The target is adenine phosphoribosyltransferase from Actinomycetes.

Target sequence: MSGPVGDAGAEVAATVSTGMRDVQDFPLPGVLFKDISPLLADPQAFGMAVRALADAARAAGGVDLVSGVEARGFVLAAALANELNCGLVLVRKAGKLPPPTVTREYQLEYGTAVLEVPLGVLDGRRVYVVDDVLATGGTLAAATQLLTEAGAEISGTGVLLEIGFLNGRAALSGLSGSSGPRVTALLRV

Starting nanobody, numbered sequentially rather than by an antibody scheme: QVQLQESGGGLVQAGGSLRLSCAASGQTSSIGLTGWFRQAPGKEREFVALILSGNGNTYYADSVQGRFTISRDNAETTVYLQMNSLKPEDTAVYYCAAGRLIGGISTGLFAYWGQGTQVTVSS

Co-folded model of the target and the binder:
Amino acid sequence: MSGPVGDAGAEVAATVSTGMRDVQDFPLPGVLFKDISPLLADPQAFGMAVRALADAARAAGGVDLVSGVEARGFVLAAALANELNCGLVLVRKAGKLPPPTVTREYQLEYGTAVLEVPLGVLDGRRVYVVDDVLATGGTLAAATQLLTEAGAEISGTGVLLEIGFLNGRAALSGLSGSSGPRVTALLRV
Amino acid sequence: QVQLQESGGGLVQAGGSLRLSCAASGQTSSIGLTGWFRQAPGKEREFVALILSGNGNTYYADSVQGRFTISRDNAETTVYLQMNSLKPEDTAVYYCAAGRLIGGISTGLFAYWGQGTQVTVSS
Repeated sequence: MSGPVGDAGAEVAATVSTGMRDVQDFPLPGVLFKDISPLLADPQAFGMAVRALADAARAAGGVDLVSGVEARGFVLAAALANELNCGLVLVRKAGKLPPPTVTREYQLEYGTAVLEVPLGVLDGRRVYVVDDVLATGGTLAAATQLLTEAGAEISGTGVLLEIGFLNGRAALSGLSGSSGPRVTALLRV
Repeated sequence: QVQLQESGGGLVQAGGSLRLSCAASGQTSSIGLTGWFRQAPGKEREFVALILSGNGNTYYADSVQGRFTISRDNAETTVYLQMNSLKPEDTAVYYCAAGRLIGGISTGLFAYWGQGTQVTVSS
């Protein structure tokens, strides 16, 4: 395979790839951080990414809310919600949303995640979930489970980048639960 | 900084076996995952195998599943790739790569790379 690939076509994948840079040993030694600031700062690239995610969300059926996981998922979720003319709900680490909240602790391969969402806004709502990177799928699976426990119906998940050999897509497939669209990745590596 | 040194490459007949080693030195406490990639002449580098330090989970490319085994020395920072039932198409330079994966932080995975070791499988 000799070019960027992704679920929204080669032009979108190339755009996302160009808009990311690797930052070695940030924020800690041994981490290779995927900085998306170049993508976000380029209005044509950012717009293309948001429109591609919106197309995927519409294909999943109706969407009442977009949800993002802190921190960079918030940026994508807000832009996507505005593009879709729908609402936004945030998934945050526990203690960062004002009460009342629904909170759950989840065991992940690299430790625990303690996440929360606002109480009372999710019952029966169709939620499309976004984040910047799908690696092992642990954080997104935890967020999806939390939203479902809070009453949401998950219509699908969208990400900018999927790291394919970690098989994170498989970790999410049973949790998104329906026969409809499950995961869209604009760039797969 | 972490330095990675591969060893164990060489020439082997089809059907044979080799064991590659990846020795890490330097700030090895920063390593949370180690993997192997390979690159044949004229081809793009491809994923071979990966092991996570925390839970020991392993991942393999479809092309090597069942033939290759990645493992880690419990007492050391050495990772091994046992390659059995080798085929001519396994001929490549094999690279060790290592990095740290942290939940809630977007990562590309592999901050550190070795120089590579040649594996040649003759028919």

All structures and outcomes were computed, not measured, with each effect judged by comparing predicted interfaces.

The first mutant had methionine in place of Gly108 in the binder's CDR3, where the glycine made a backbone hydrogen bond with the target's Leu32. It scored below the starting design, which remained the running best. Methionine kept the bond and lay against target Leu32 and Lys34, but binder Asn55 and Ile102 lost contacts, possibly offsetting the gain.

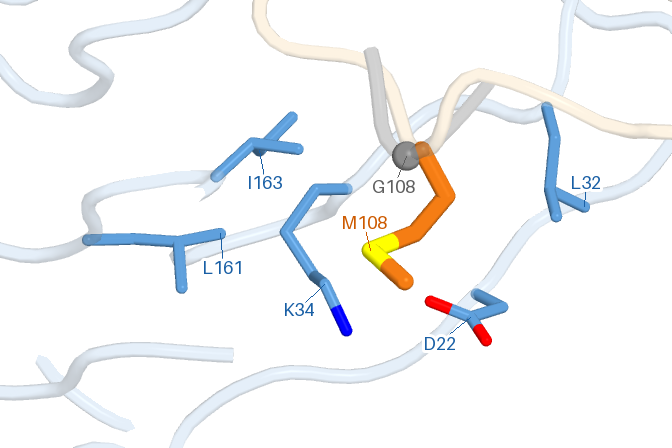
Methionine in place of Gly108 near target Leu32, Lys34 and Ile163, with the old residue gray, the new one orange and the target's residues blue. The close-ups each come from a single predicted structure, whose polar contacts are dashed; the text goes by what most predictions agree on, which may be fewer bonds.

Next came isoleucine in place of Ser30 in CDR1 and asparagine in place of Gly99 in CDR3. The serine had rested on target Pro29, and the glycine had grazed target Gly30. Predicted binding was greatly reduced. No reliable pose emerged, so neither replacement could be singled out.

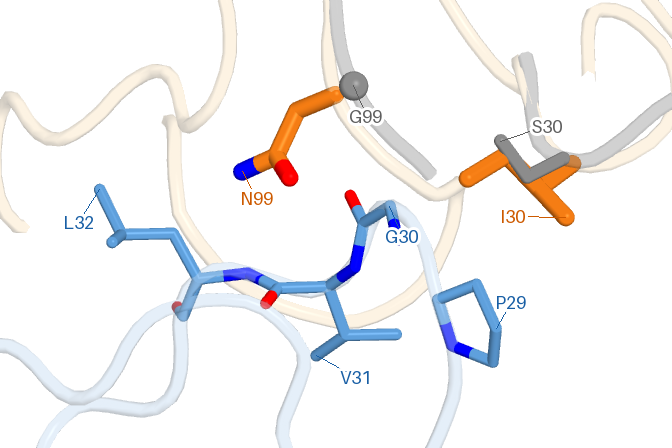
Isoleucine in place of Ser30 and asparagine in place of Gly99, overlaid on the earlier pose near target Pro29 and Gly30.

Another mutant paired threonine in place of Ser106 with lysine in place of Tyr112, both in CDR3. The serine had hydrogen-bonded to target Arg72, Asp132 and the Lys34 backbone, and the tyrosine to Asp25 and the Gly30 backbone. By the model, this mutant was far less likely to bind. Its placement was uncertain, but either replacement could have disturbed these bonds.

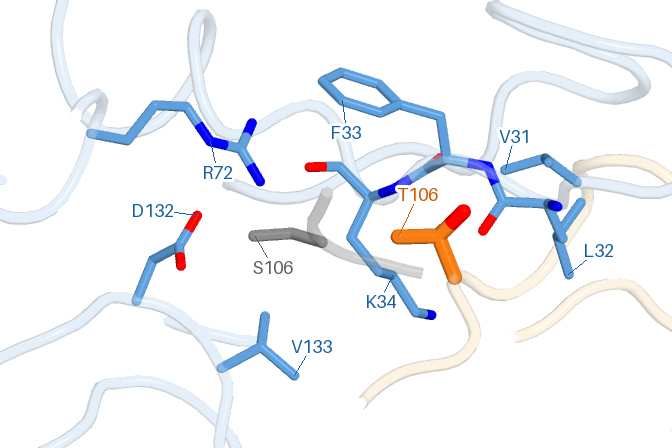
Threonine in place of Ser106, overlaid on the earlier pose beside target Lys34, Arg72 and Asp132.

Phenylalanine was then tried in place of Leu52, a CDR2 residue that touched Glu109 in a target loop. The modelled interface improved greatly, and this mutant became the running best. The ring kept that contact and reached target Thr136 and Leu166, probably filling space that leucine had left open.

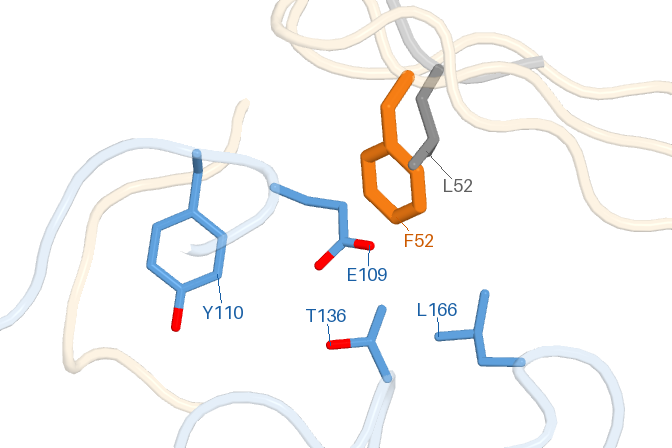
Phenylalanine in place of Leu52 among target Glu109, Tyr110, Thr136 and Leu166.

To this were added threonine in place of Asn57 in CDR2 and serine in place of Thr107 in CDR3. The asparagine had hydrogen-bonded to target Glu109, while Thr107 had brushed the target from Val31 to Lys34. The mutant outperformed the running best in silico, and both replacements were kept. Thr57 touched Glu109 without the bond, Ser107 remained in light contact, and binder Phe52 now met target Tyr110. The loops may have settled more closely, though neither replacement could be credited alone.

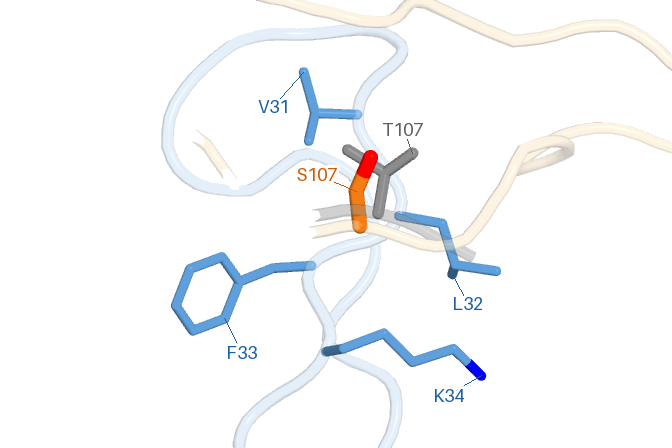
Serine in place of Thr107 alongside target Val31, Leu32, Phe33 and Lys34.

A CDR3 mutant carried isoleucine in place of both Gly99, near target Gly30, and Ser107, near the target's Leu32 strand. It scored far below the running best. The model could not place it confidently, perhaps because one or both sites lacked room for a branched side chain this large.

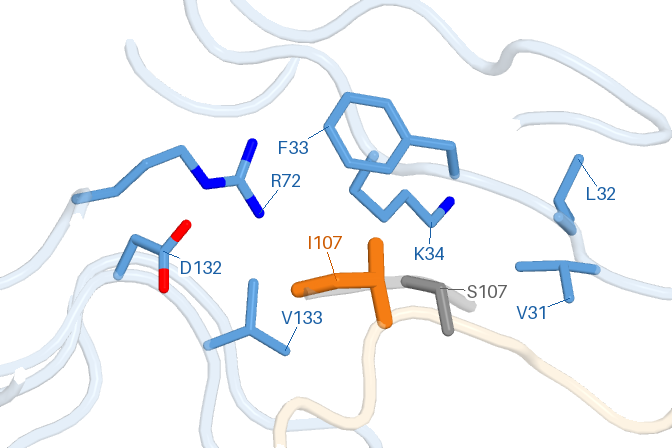
Isoleucine in place of Ser107 near target Val31, Phe33 and Val133.

Glycine in place of Phe52 was combined with tyrosine in place of Phe110 in CDR3. Phe52 had covered target Glu109, Tyr110 and Thr136, and Phe110 had leaned on Phe165 in a target helix. Predicted binding fell sharply, and no dependable pose was found. Losing the ring at 52 was a plausible cause, although the new hydroxyl at 110 may also have mattered.

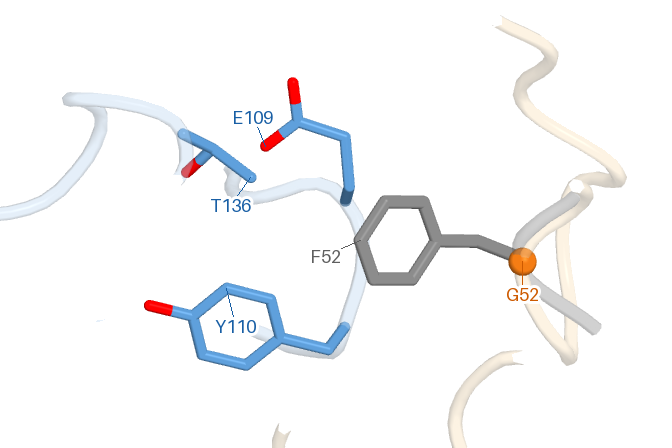
Glycine in place of Phe52, overlaid on the earlier pose near target Glu109, Tyr110 and Thr136.

Leucine in place of Phe110, the residue against target Phe165, was tested alone. The modelled interface deteriorated severely. Leucine still touched Phe165, but CDR2 lost contacts with target Glu109, Tyr110 and Leu166. This suggested that the phenylalanine helped to seat the whole binder.

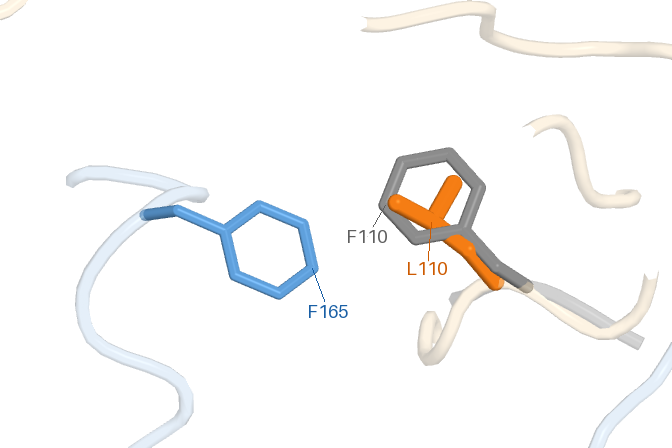
Leucine in place of Phe110 beside target Phe165.

At the end of CDR3, glycine went in place of Ala111 and phenylalanine in place of Tyr112. The alanine had touched target Gln24 and Gly30, and the tyrosine had hydrogen-bonded to Asp25 and the Gly30 backbone. This mutant underperformed by a wide margin in silico. Gly111 kept a backbone bond to Gln24 and added one to Gly30, but Phe112 made neither of the tyrosine's bonds, and binder Ser106 lost its bond to target Lys34. The missing hydroxyl, a more flexible backbone, or both may have loosened the loop.

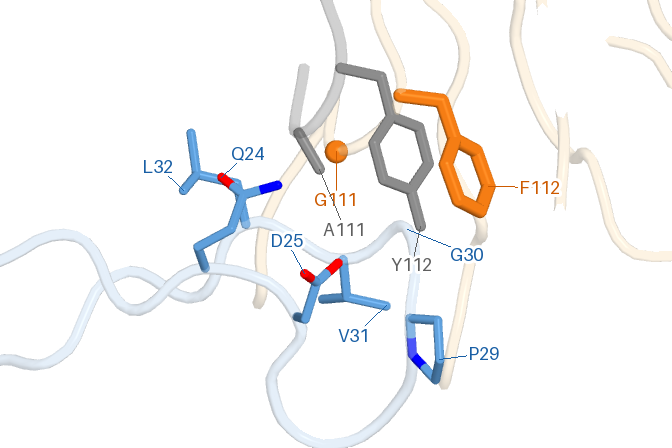
Glycine in place of Ala111 and phenylalanine in place of Tyr112 near target Gln24, Asp25, Pro29 and Gly30.

Also in CDR3, phenylalanine in place of Leu101, which touched target Tyr110, was joined by histidine in place of Ala111, which sat against target Gln24 and Gly30. The model judged binding much less likely. Either ring might have caused crowding, but without a trustworthy pose this remained a guess.

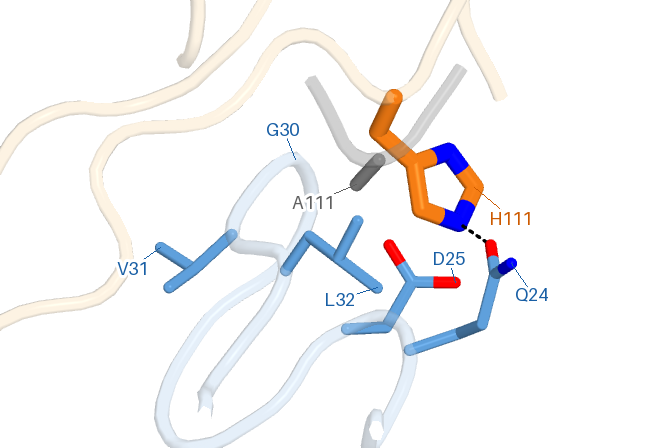
Histidine in place of Ala111 near target Gln24, Asp25 and Gly30.

Arginine was put in place of Gly54, a CDR2 residue that only skimmed target Glu109. Predicted binding was essentially unchanged, and the running best stood. Arginine hydrogen-bonded to target Gln107 and the Leu108 backbone and lay along Glu109 to Gly111. The contacts did not explain why this brought no benefit.

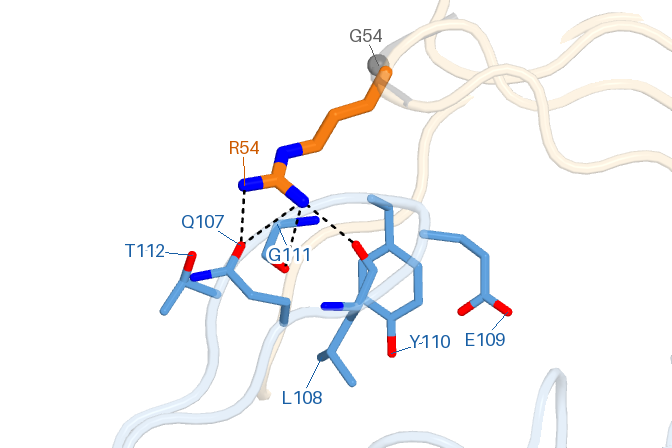
Arginine in place of Gly54 along the target segment from Gln107 to Thr112.

The next mutant had glutamine in place of Ser30, beside target Pro29, and methionine in place of Ile102, a CDR3 residue against target Leu28 and Val31. It scored below the running best. Methionine additionally reached target Pro27, but glutamine scarcely met Pro29, and binder Phe52, Ala111 and Tyr112 each lost a contact. The longer side chains may have shifted the fit.

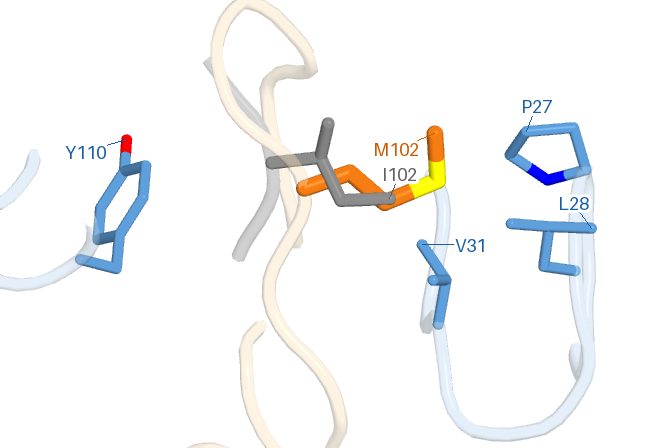
Methionine in place of Ile102 near target Pro27, Leu28 and Val31.

Arginine in place of Gly54, near target Glu109, was then combined with methionine in place of Gly108, whose backbone bonded to target Leu32. Predicted binding improved, making this the running best. Arginine made its earlier contacts and also hydrogen-bonded to target Thr112, while methionine kept the backbone bond and touched Leu32, Lys34 and now Ile163. Neither had helped alone, so they may have reinforced each other. Methionine, however, had been tested only in the starting design, and might also have profited from the replacements kept since.

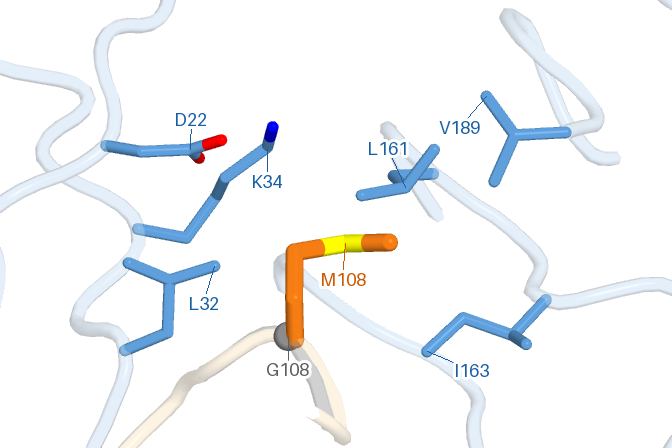
Methionine in place of Gly108 among target Leu32, Lys34, Leu161 and Ile163.

Arginine in place of Tyr59 in CDR2 was tried with aspartate in place of Leu109 in CDR3. The tyrosine had hydrogen-bonded to target Glu109 and touched Leu166, and the leucine had nestled against target Ile163, Phe165 and Leu166. The modelled interface deteriorated sharply. Those contacts disappeared, with arginine meeting target Asn167 and aspartate lying near Leu32 and the negatively charged Asp22. Lost hydrophobic packing and charge repulsion probably both contributed.

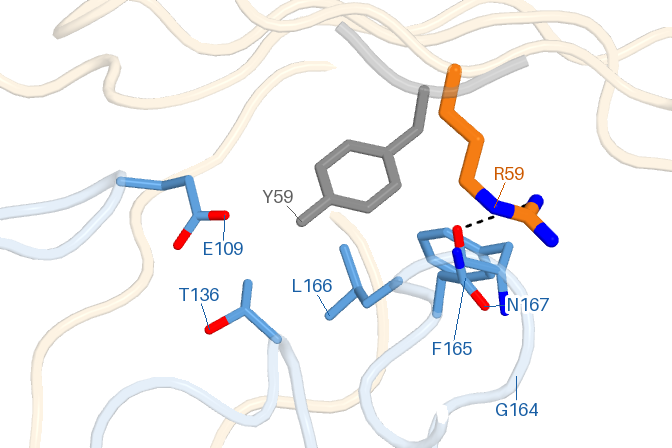
Arginine in place of Tyr59 near target Glu109, Leu166 and Asn167.

Threonine in place of Ser30, next to target Pro29, was paired with tryptophan in place of Ile102, against target Leu28 and Val31. The mutant underperformed heavily in silico. Threonine made no lasting contact. Tryptophan spread onto target Pro27 and Phe33, but binder Ile105 lost both of these partners and Ser106 lost its bond to target Lys34. The large ring may have displaced its neighbours in the loop.

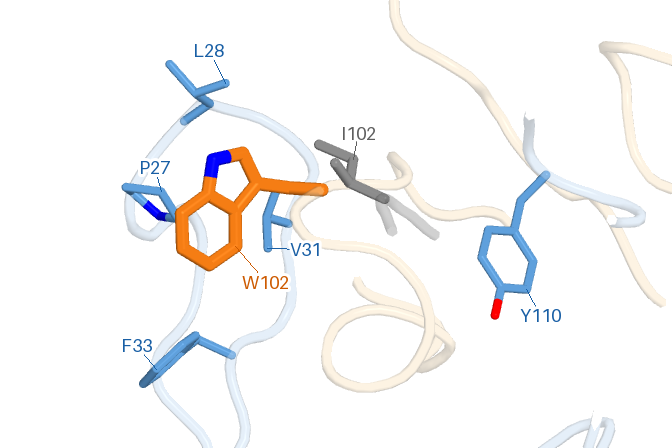
Tryptophan in place of Ile102 among target Pro27, Leu28, Val31 and Phe33.

The best design overall carried Phe52, Arg54, Thr57, Ser107 and Met108. It scored far above the starting nanobody, with a confidently predicted interface.

Final sequence: QVQLQESGGGLVQAGGSLRLSCAASGQTSSIGLTGWFRQAPGKEREFVALIFSRNGTTYYADSVQGRFTISRDNAETTVYLQMNSLKPEDTAVYYCAAGRLIGGISSMLFAYWGQGTQVTVSS

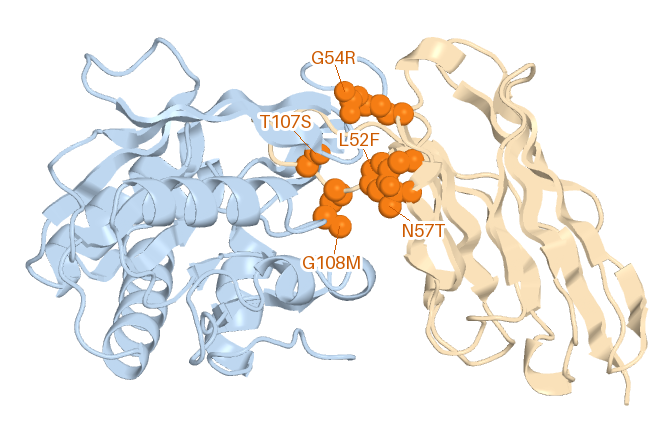
The final complex, with the target pale blue, the binder pale orange and the side chains that differ from the start shown as orange spheres.

Against this target, the predictions favored a hydrophobic cover for its Ile163, Phe165 and Leu166, supplied by the binder's Leu109, Phe110, Leu50, Tyr59 and framework Phe37 and Phe47. The clearest single-residue preferences were for phenylalanine over leucine at binder position 110, and at 52 beside the target's Glu109 loop. Arg54 and Met108 were favored together, in a design that already held Phe52, Thr57 and Ser107.

CDR3 carried much of the remaining modelled interface, with backbone bonds to target Gly30, Leu32 and Lys34 and hydroxyl-bearing Ser106 and Tyr112 facing the target's Asp132 and Asp25. On the weaker evidence of paired replacements, the predictions favored small residues at binder positions 30, 99, 107 and 111, and isoleucine at 102. They disfavored charges at 59 and 109, removal of the Tyr112 hydroxyl, and added bulk that gained contacts while costing neighbouring residues theirs.